A tryptophan, with its broad indole ring, sits among aliphatic side chains on a helix of our target, the Schizosaccharomyces DNA replication complex GINS protein psf3.

Target sequence: MDYYDIDSILSENQKVPCTSTVSIPGLGHEGRMVPTGSKVELPFWLAEVLAINSFVSIHMPAPFSSVVRNALKANPNSVSIRDITTHYYHFAEKMLHLISDDSLVQISLNTLRSRAMLIADASLNPQGALQQNSQFIEGLDDFEKHILRVSHNAHRSLINWQNSTS

Our starting minibinder, 80 residues long: SDDDDEEEELEEKKKKLEQLKEHKEQMLDTLRSLLEKFKRYYGDDDEPALKRLQKLIAKIQDEIDEIEDELDEVDEDLDN

Modelled complex:
């Protein structure tokens, strides 16, 4: 359910780097004024509101840095995405609605496509996959863990249907 | 057992909804405090920044009301 996707909503708490373009009342230490040109890290929901109204400039956060992008380009299946951020794909989607970045679009799609193949294989026997490739399974972000769970439940339901027809 | 699994799933859903509600309430407190400071700085309720902030506050309040409705449904299901 898109409206009540708790993982997408909780990704709005993730901090994004901003630079103030005016003095901002109430966001400073102890509720003080933030002077123009100050760097602050704000939750995404607040950064969005302030950026739309030209109070801050939003910068791309560390999970979408060139270091992470290059690691994903080189071998998306070797990266522990969960260690980068637990809501990587939802956070990427939210950033892309605010900042146009074709490279991030392509990297996110190619990364998910490559890792989804391994997730589908793992869903047939999750216990065996965890024993054989624990780094990959433990490195899944929350969206990928959801895909693993849904795929496994679908496989189990298909087996139960086949057994009932025999 | 199947009954224990369903009750555990409902309790987990309830816990997540309560965490989400607390998060939305903190957002609301932050935005209301910010709105008061913006009113003092800009001085006019017709300012677009003020109107945008007011609409966001109303949206978050509506979301809190929906979460409370969902919590009521979960509590009713747990009582059955």
């Amino acid at each position: 359910m898109d409206y009540y996707d708790i993982d997408s909503i909780l990704s709005e708490n993730q901090k994004v780097p901003c630079t103030s373009t005016v003095s901002i009342p109430g966001l400073g230490h102890e509720g003080r004024m933030v002077p123009t040109g100050s760097k602050v890290e704000l939750p995404f929901w607040l950064a969005e509101v302030l950026a739309i109204n030209s109070f801050v400039s939003i910068h791309m956060p560390a999970p979408f840095s060139s270091v992470v992008r290059n690691a994903l380009k080189a071998n998306p299946n070797s990266v522990s995405i969960r260690d980068i951020t637990t809501h990587y794909y939802h956070f990427a989607e939210k950033m892309l609605h605010l900042i146009s970045d074709d490279s991030l679009v392509q990297i996110s799609l190619n990364t998910l496509r490559s890792r989804a193949m391994l997730i589908a294989d793992a869903s047939l026997n999750p216990q065996g996959a965890l024993q054989q490739n624990s780094q990959f399974i433990e490195g899944l972000d929350d969206f990928e863990k959801h895909i693993l769970r849904v795929s496994h439940n679908a496989h189990r339901s298909l087996i139960n249907w086949q057994n009932s027809t025999s | 057992s199947d009954d224990d699994d369903e009750e555990e799933e409902l309790e987990e859903k309830k816990k997540k909804l309560e965490q989400l509600k607390e998060h939305k309430e903190q957002m609301l407190d932050t935005l209301r405090s910010l709105l008061e400071k913006f009113k003092r700085y800009y001085g006019d309720d017709d300012e677009p920044a003020l109107k945008r902030l007011q609409k966001l506050i109303a949206k978050i309040q509506d979301e809190i009301d929906e979460i409370e409705d969902e919590l009521d449904e979960v509590d009713e299901d747990l009582d059955n």

Every structure and binding outcome here comes from computation, and none has been measured.

## Mutant 1: Arg52→Glu

Problem: The starting design, our first running best, has no reliable pose, so we cannot assign contacts to Arg52 on its second helix. Compare Arg52→Glu with it: which is predicted to bind more tightly?

Solution: The starting design. The mutant also lacks a reliable pose, so contacts cannot explain the difference.

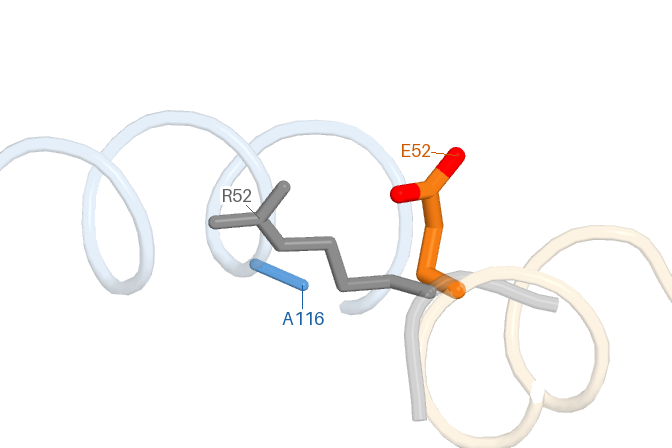
Arg52→Glu near target Ala116, with the old binder laid onto the new pose, the old side chain gray, the new orange and the target blue. Throughout, dashed lines are the polar contacts of just the one model drawn; only those that persist from model to model count as bonds in the text.

## Mutant 2: His23→Leu + Glu66→Arg

Problem: Neither His23 on the binder's first helix nor Glu66 on its second has assignable contacts. What happens to predicted binding with His23→Leu + Glu66→Arg?

Solution: It weakens. The pose remains uncertain, and we cannot blame either replacement alone.

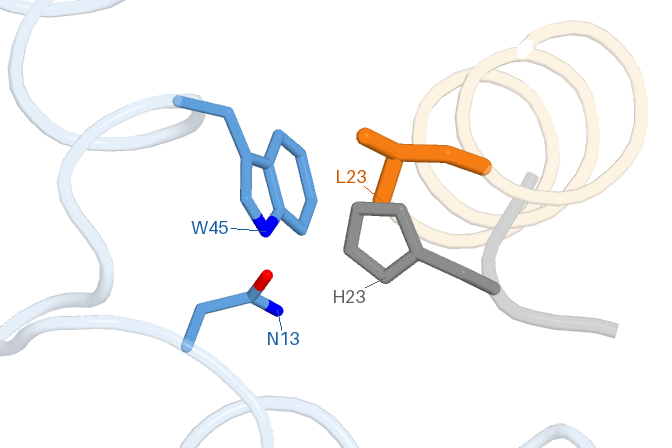
His23→Leu with target Asn13 and Trp45.

## Mutant 3: Arg52→His + Glu70→Met

Problem: Both positions lie on the binder's second helix, without known partners. Does Arg52→His + Glu70→Met hurt or help predicted binding?

Solution: It helps greatly and becomes the running best. His52 rests against target Val49 and Ile52 and hydrogen-bonds to Asn53, while Met70 makes no consistent contact. A compact ring with polar nitrogens plausibly suits this partly greasy patch, though neither replacement is tested alone.

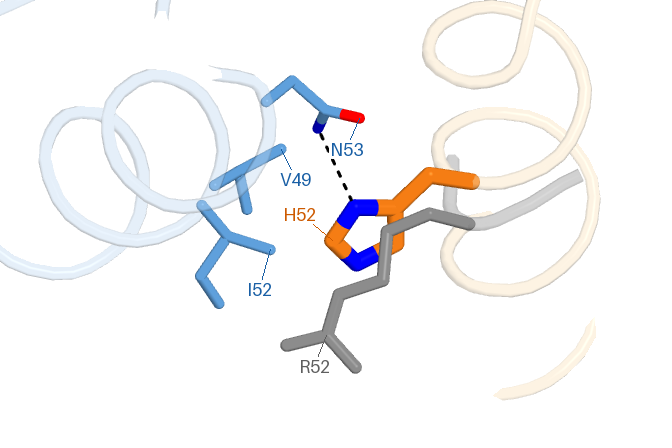
Arg52→His with target Val49, Ile52 and Asn53.

## Mutant 4: Leu20→Ser

Problem: Leu20, on the binder's first helix, nestles against target Met1, Ile6 and Ile9. Which is expected to bind more tightly, Leu20→Ser or the running best?

Solution: The running best, by far. The mutant cannot be placed reliably, probably because small, polar serine leaves this hydrophobic cluster uncovered.

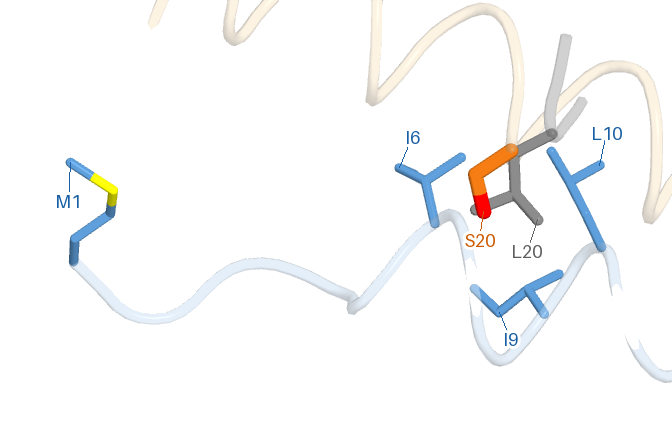
Leu20→Ser with target Met1, Ile6, Ile9 and Leu10.

## Mutant 5: Met27→Lys

Problem: Two turns along, binder Met27 lies against target Trp45. What happens to modelled binding with Met27→Lys?

Solution: It improves, and we carry Lys27 forward. Lysine still touches the tryptophan, and also meets target Glu12 in a salt bridge. Its hydrocarbon stem seems to do methionine's job while its charged tip adds an attraction.

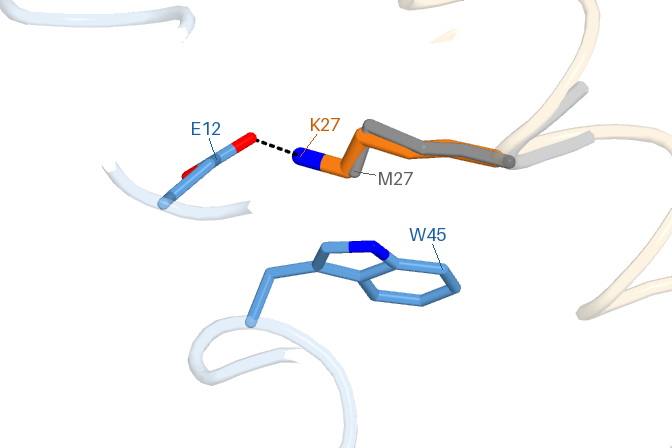
Met27→Lys with target Glu12 and Trp45.

## Mutant 6: Phe38→Asn

Problem: Late in the binder's first helix, Phe38 contacts target Ile24, Pro25 and Phe55. Does Phe38→Asn hurt or help predicted binding?

Solution: Neither, so Phe38 stays. Asn38 touches target Pro25 and hydrogen-bonds to its backbone, and binder Tyr42 bonds to the backbone of target Ser23. These bonds may offset lost packing, including that of binder His52 against target Val49.

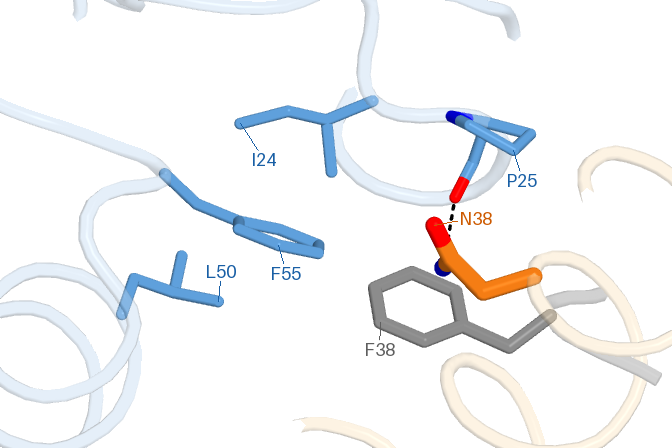
Phe38→Asn with target Ile24, Pro25, Leu50 and Phe55.

## Mutant 7: Leu31→Val + Lys37→Gln

Problem: On the binder's first helix, Leu31 touches target Trp45, and Lys37 touches target Pro25 and Gly26. Compare Leu31→Val + Lys37→Gln with the running best: which is predicted to bind more tightly?

Solution: They look equivalent, and the running best stands. Both new residues keep those partners, which may explain the tie despite some shifting contacts elsewhere.

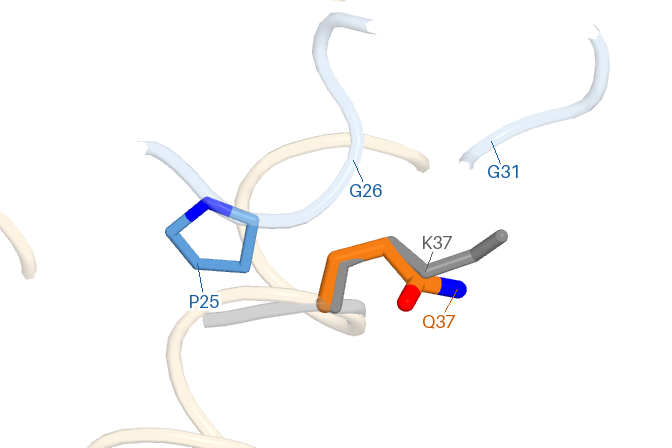
Lys37→Gln with target Pro25, Gly26 and Gly31.

## Mutant 8: Leu20→Phe + Tyr41→Arg

Problem: Binder Leu20 covers target Met1, Ile6 and Ile9, while Tyr41, far along the same helix, meets target Pro25 and Met33. What does Leu20→Phe + Tyr41→Arg do to computed binding?

Solution: It weakens sharply. Phe20 retains only target Ile9, Arg41 only target Pro25, and binder Lys16, His23 and Leu34 also lose packing. A rigid ring may fit poorly at 20, but losing the tyrosine could matter as much.

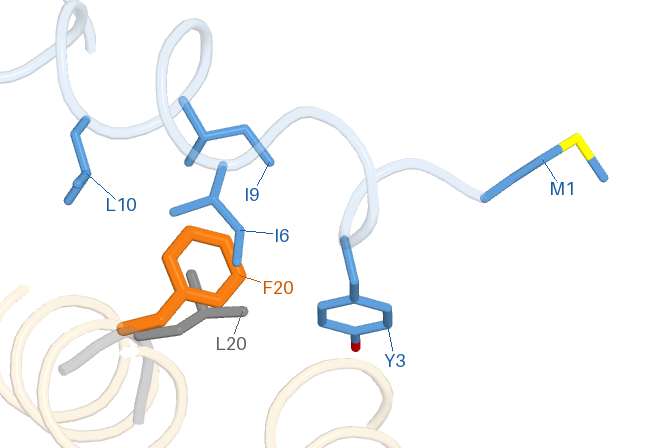
Leu20→Phe with target Met1, Tyr3, Ile6, Ile9 and Leu10.

## Mutant 9: Lys27→Gly

Problem: Binder Lys27 leans on target Trp45 and pairs with target Glu12. Does Lys27→Gly hurt or help predicted binding?

Solution: It hurts badly, leaving no dependable pose. Glycine offers neither packing nor charge, and its flexibility may also loosen the helix.

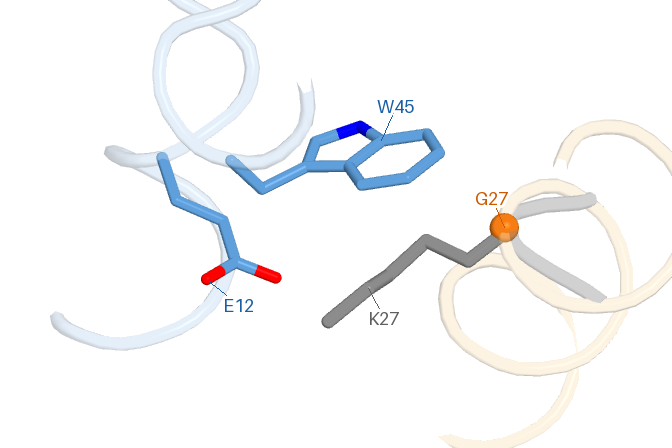
Lys27→Gly laid onto the earlier pose, with target Glu12 and Trp45.

## Mutant 10: Leu20→Ser + Lys37→Leu

Problem: Binder Leu20 sits against target Met1, Ile6 and Ile9, and Lys37 against target Pro25 and Gly26. Which is expected to bind more tightly, Leu20→Ser + Lys37→Leu or the running best?

Solution: The running best, by a wide margin. The mutant has no trustworthy placement. Serine alone does similar damage in mutant 4, making it the likely cause.

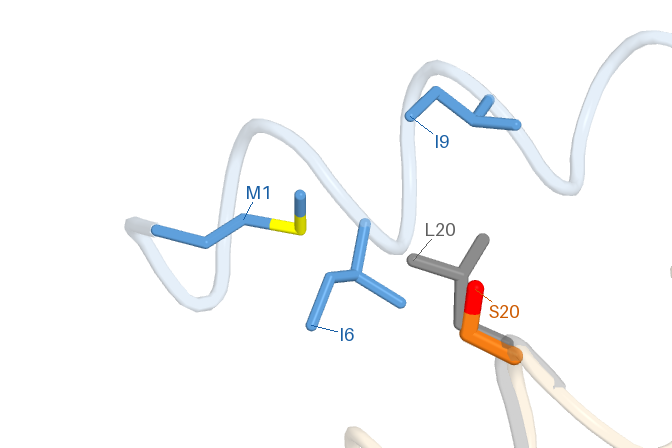
Leu20→Ser laid onto the earlier pose, with target Met1, Ile6 and Ile9.

## Mutant 11: Lys37→Arg

Problem: Binder Lys37 lies along the target loop at Pro25 and Gly26. What happens to predicted binding if we go with Lys37→Arg?

Solution: It is roughly unchanged, so lysine stays. Arginine keeps those contacts and reaches target Gly31, hydrogen-bonding to its backbone. That bond may merely replace one made with water.

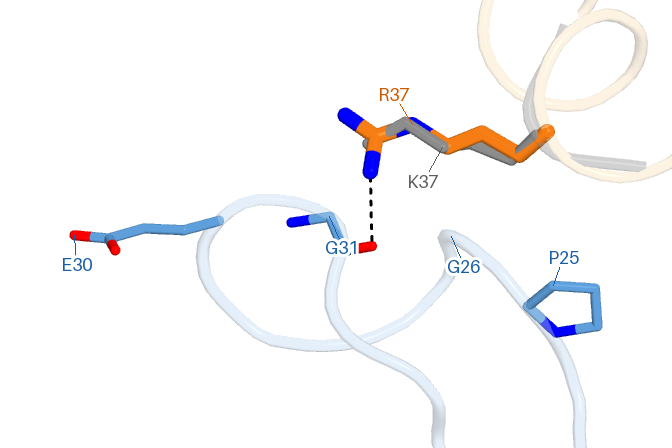
Lys37→Arg with target Pro25, Gly26, Glu30 and Gly31.

## Mutant 12: His23→Lys

Problem: Binder His23 now touches target Leu10 and Glu12 and hydrogen-bonds to target Glu12 and Asn13. Does His23→Lys hurt or help modelled binding?

Solution: It hurts severely. Lysine only grazes target Ile9 and Asn13, and binder Leu20 loses target Ile6. The site apparently needs the ring's shape and hydrogen-bond geometry, which a positive charge cannot replace.

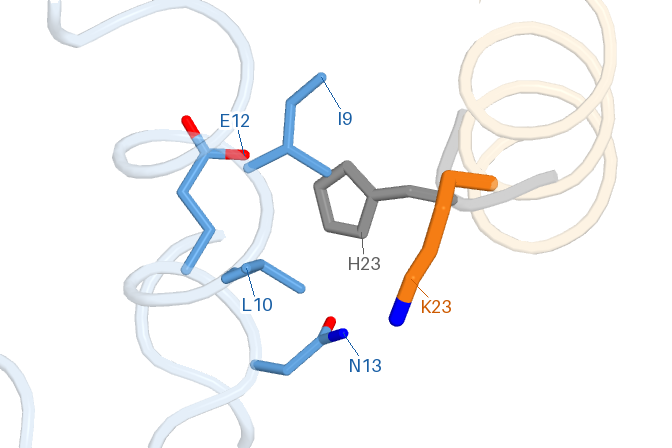
His23→Lys with target Ile9, Leu10, Glu12 and Asn13.

## Mutant 13: Asp29→Ser

Problem: Asp29, on the binder's first helix, has no lasting target contact. Compare Asp29→Ser with the running best: which is predicted to bind more tightly?

Solution: Neither, and we keep Asp29. Serine finds no steady partner either, so the position probably lies outside the interface.

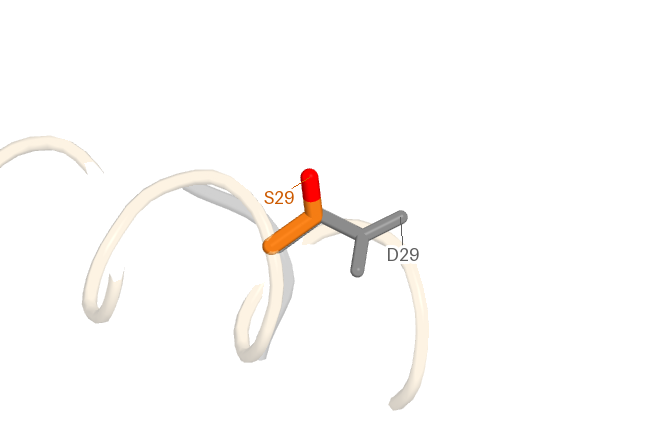
Asp29→Ser, with no target residue close enough to draw.

## Mutant 14: Leu31→Phe + Lys37→Ala

Problem: Binder Leu31 meets target Trp45, and Lys37 meets target Pro25 and Gly26. What happens to computed binding with Leu31→Phe + Lys37→Ala?

Solution: It improves, giving a new running best. Phe31 spans target Trp45 and Val49, while Ala37 keeps only target Pro25. Wider hydrophobic coverage by the ring is a plausible reason, but no mutant separates the two replacements.

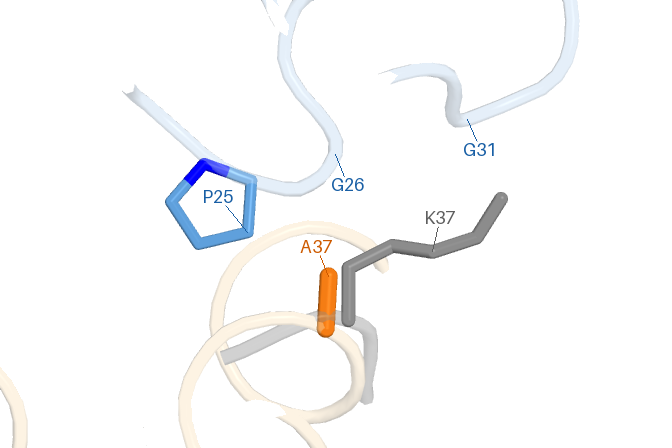
Lys37→Ala with target Pro25, Gly26 and Gly31.

## Mutant 15: Ala49→Lys

Problem: Ala49, on the binder's second helix, tucks against target Asn53 and Phe55. Does Ala49→Lys hurt or help predicted binding?

Solution: It hurts. Lysine retains only Phe55, and binder Leu20 and Lys27 lose packing against target Met1 and Glu12, respectively. A long, charged chain in this close space may nudge the whole binder.

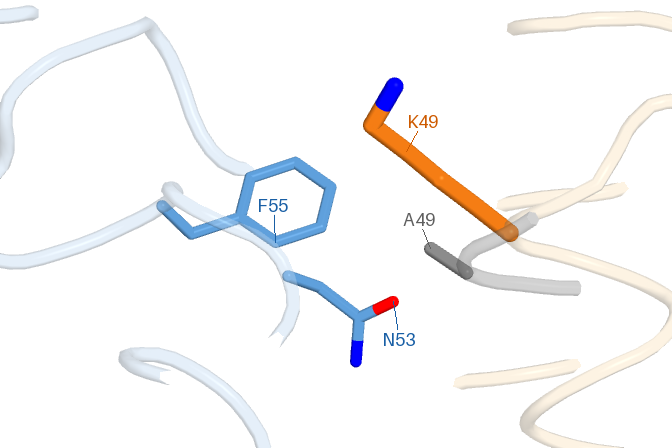
Ala49→Lys with target Asn53 and Phe55.

## Mutant 16: Leu20→Ile + Leu53→Asp

Problem: Binder Leu20 contacts target Met1, Ile6 and Ile9, while Leu53, on the second helix, just brushes target Val49. Which is expected to bind more tightly, Leu20→Ile + Leu53→Asp or the running best?

Solution: The running best. Asp53 hydrogen-bonds to target Asn53, but Ile20 misses target Met1, and binder Lys16 loses its salt bridge to target Asp7. Isoleucine's different branching, a charge beside a hydrophobic patch, or both could be responsible.

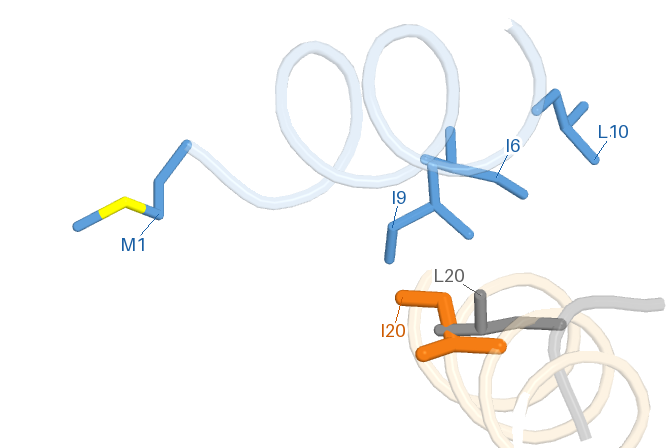
Leu20→Ile with target Met1, Ile6, Ile9 and Leu10.

## What the target wants

The overall best is mutant 14, carrying Met27→Lys + Leu31→Phe + Lys37→Ala + Arg52→His + Glu70→Met. Its interface is confidently modelled, and its predicted binding is far better than the starting design's.

Final sequence: SDDDDEEEELEEKKKKLEQLKEHKEQKLDTFRSLLEAFKRYYGDDDEPALKHLQKLIAKIQDEIDEIEDMLDEVDEDLDN

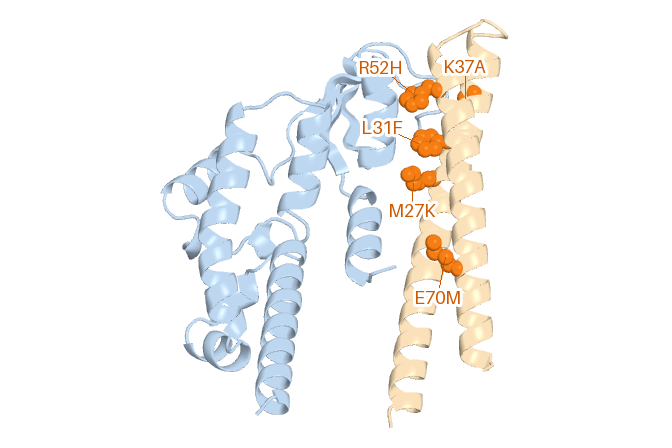
The final complex, with the target pale blue, the binder pale orange and side chains that differ from the start as orange spheres.

On the binder's first helix, the predictions favor leucine at 20 against target Met1, Ile6 and Ile9, histidine at 23 bonding to target Glu12 and Asn13, and lysine at 27 joining target Trp45 and Glu12. On the second, they favor a small residue at 49. Rings at 31 and 52, phenylalanine and histidine around target Val49, also appear suitable, although each arrives with a companion replacement.

Binder positions 29, 37 and 38 look more forgiving, and an extra hydrogen bond to the target's loop need not improve predicted binding. The predictions argue against serine at 20, lysine at 23 or 49, and glycine at 27. Less certainly, they also discourage phenylalanine or isoleucine at 20, where shape seems to matter alongside hydrophobicity.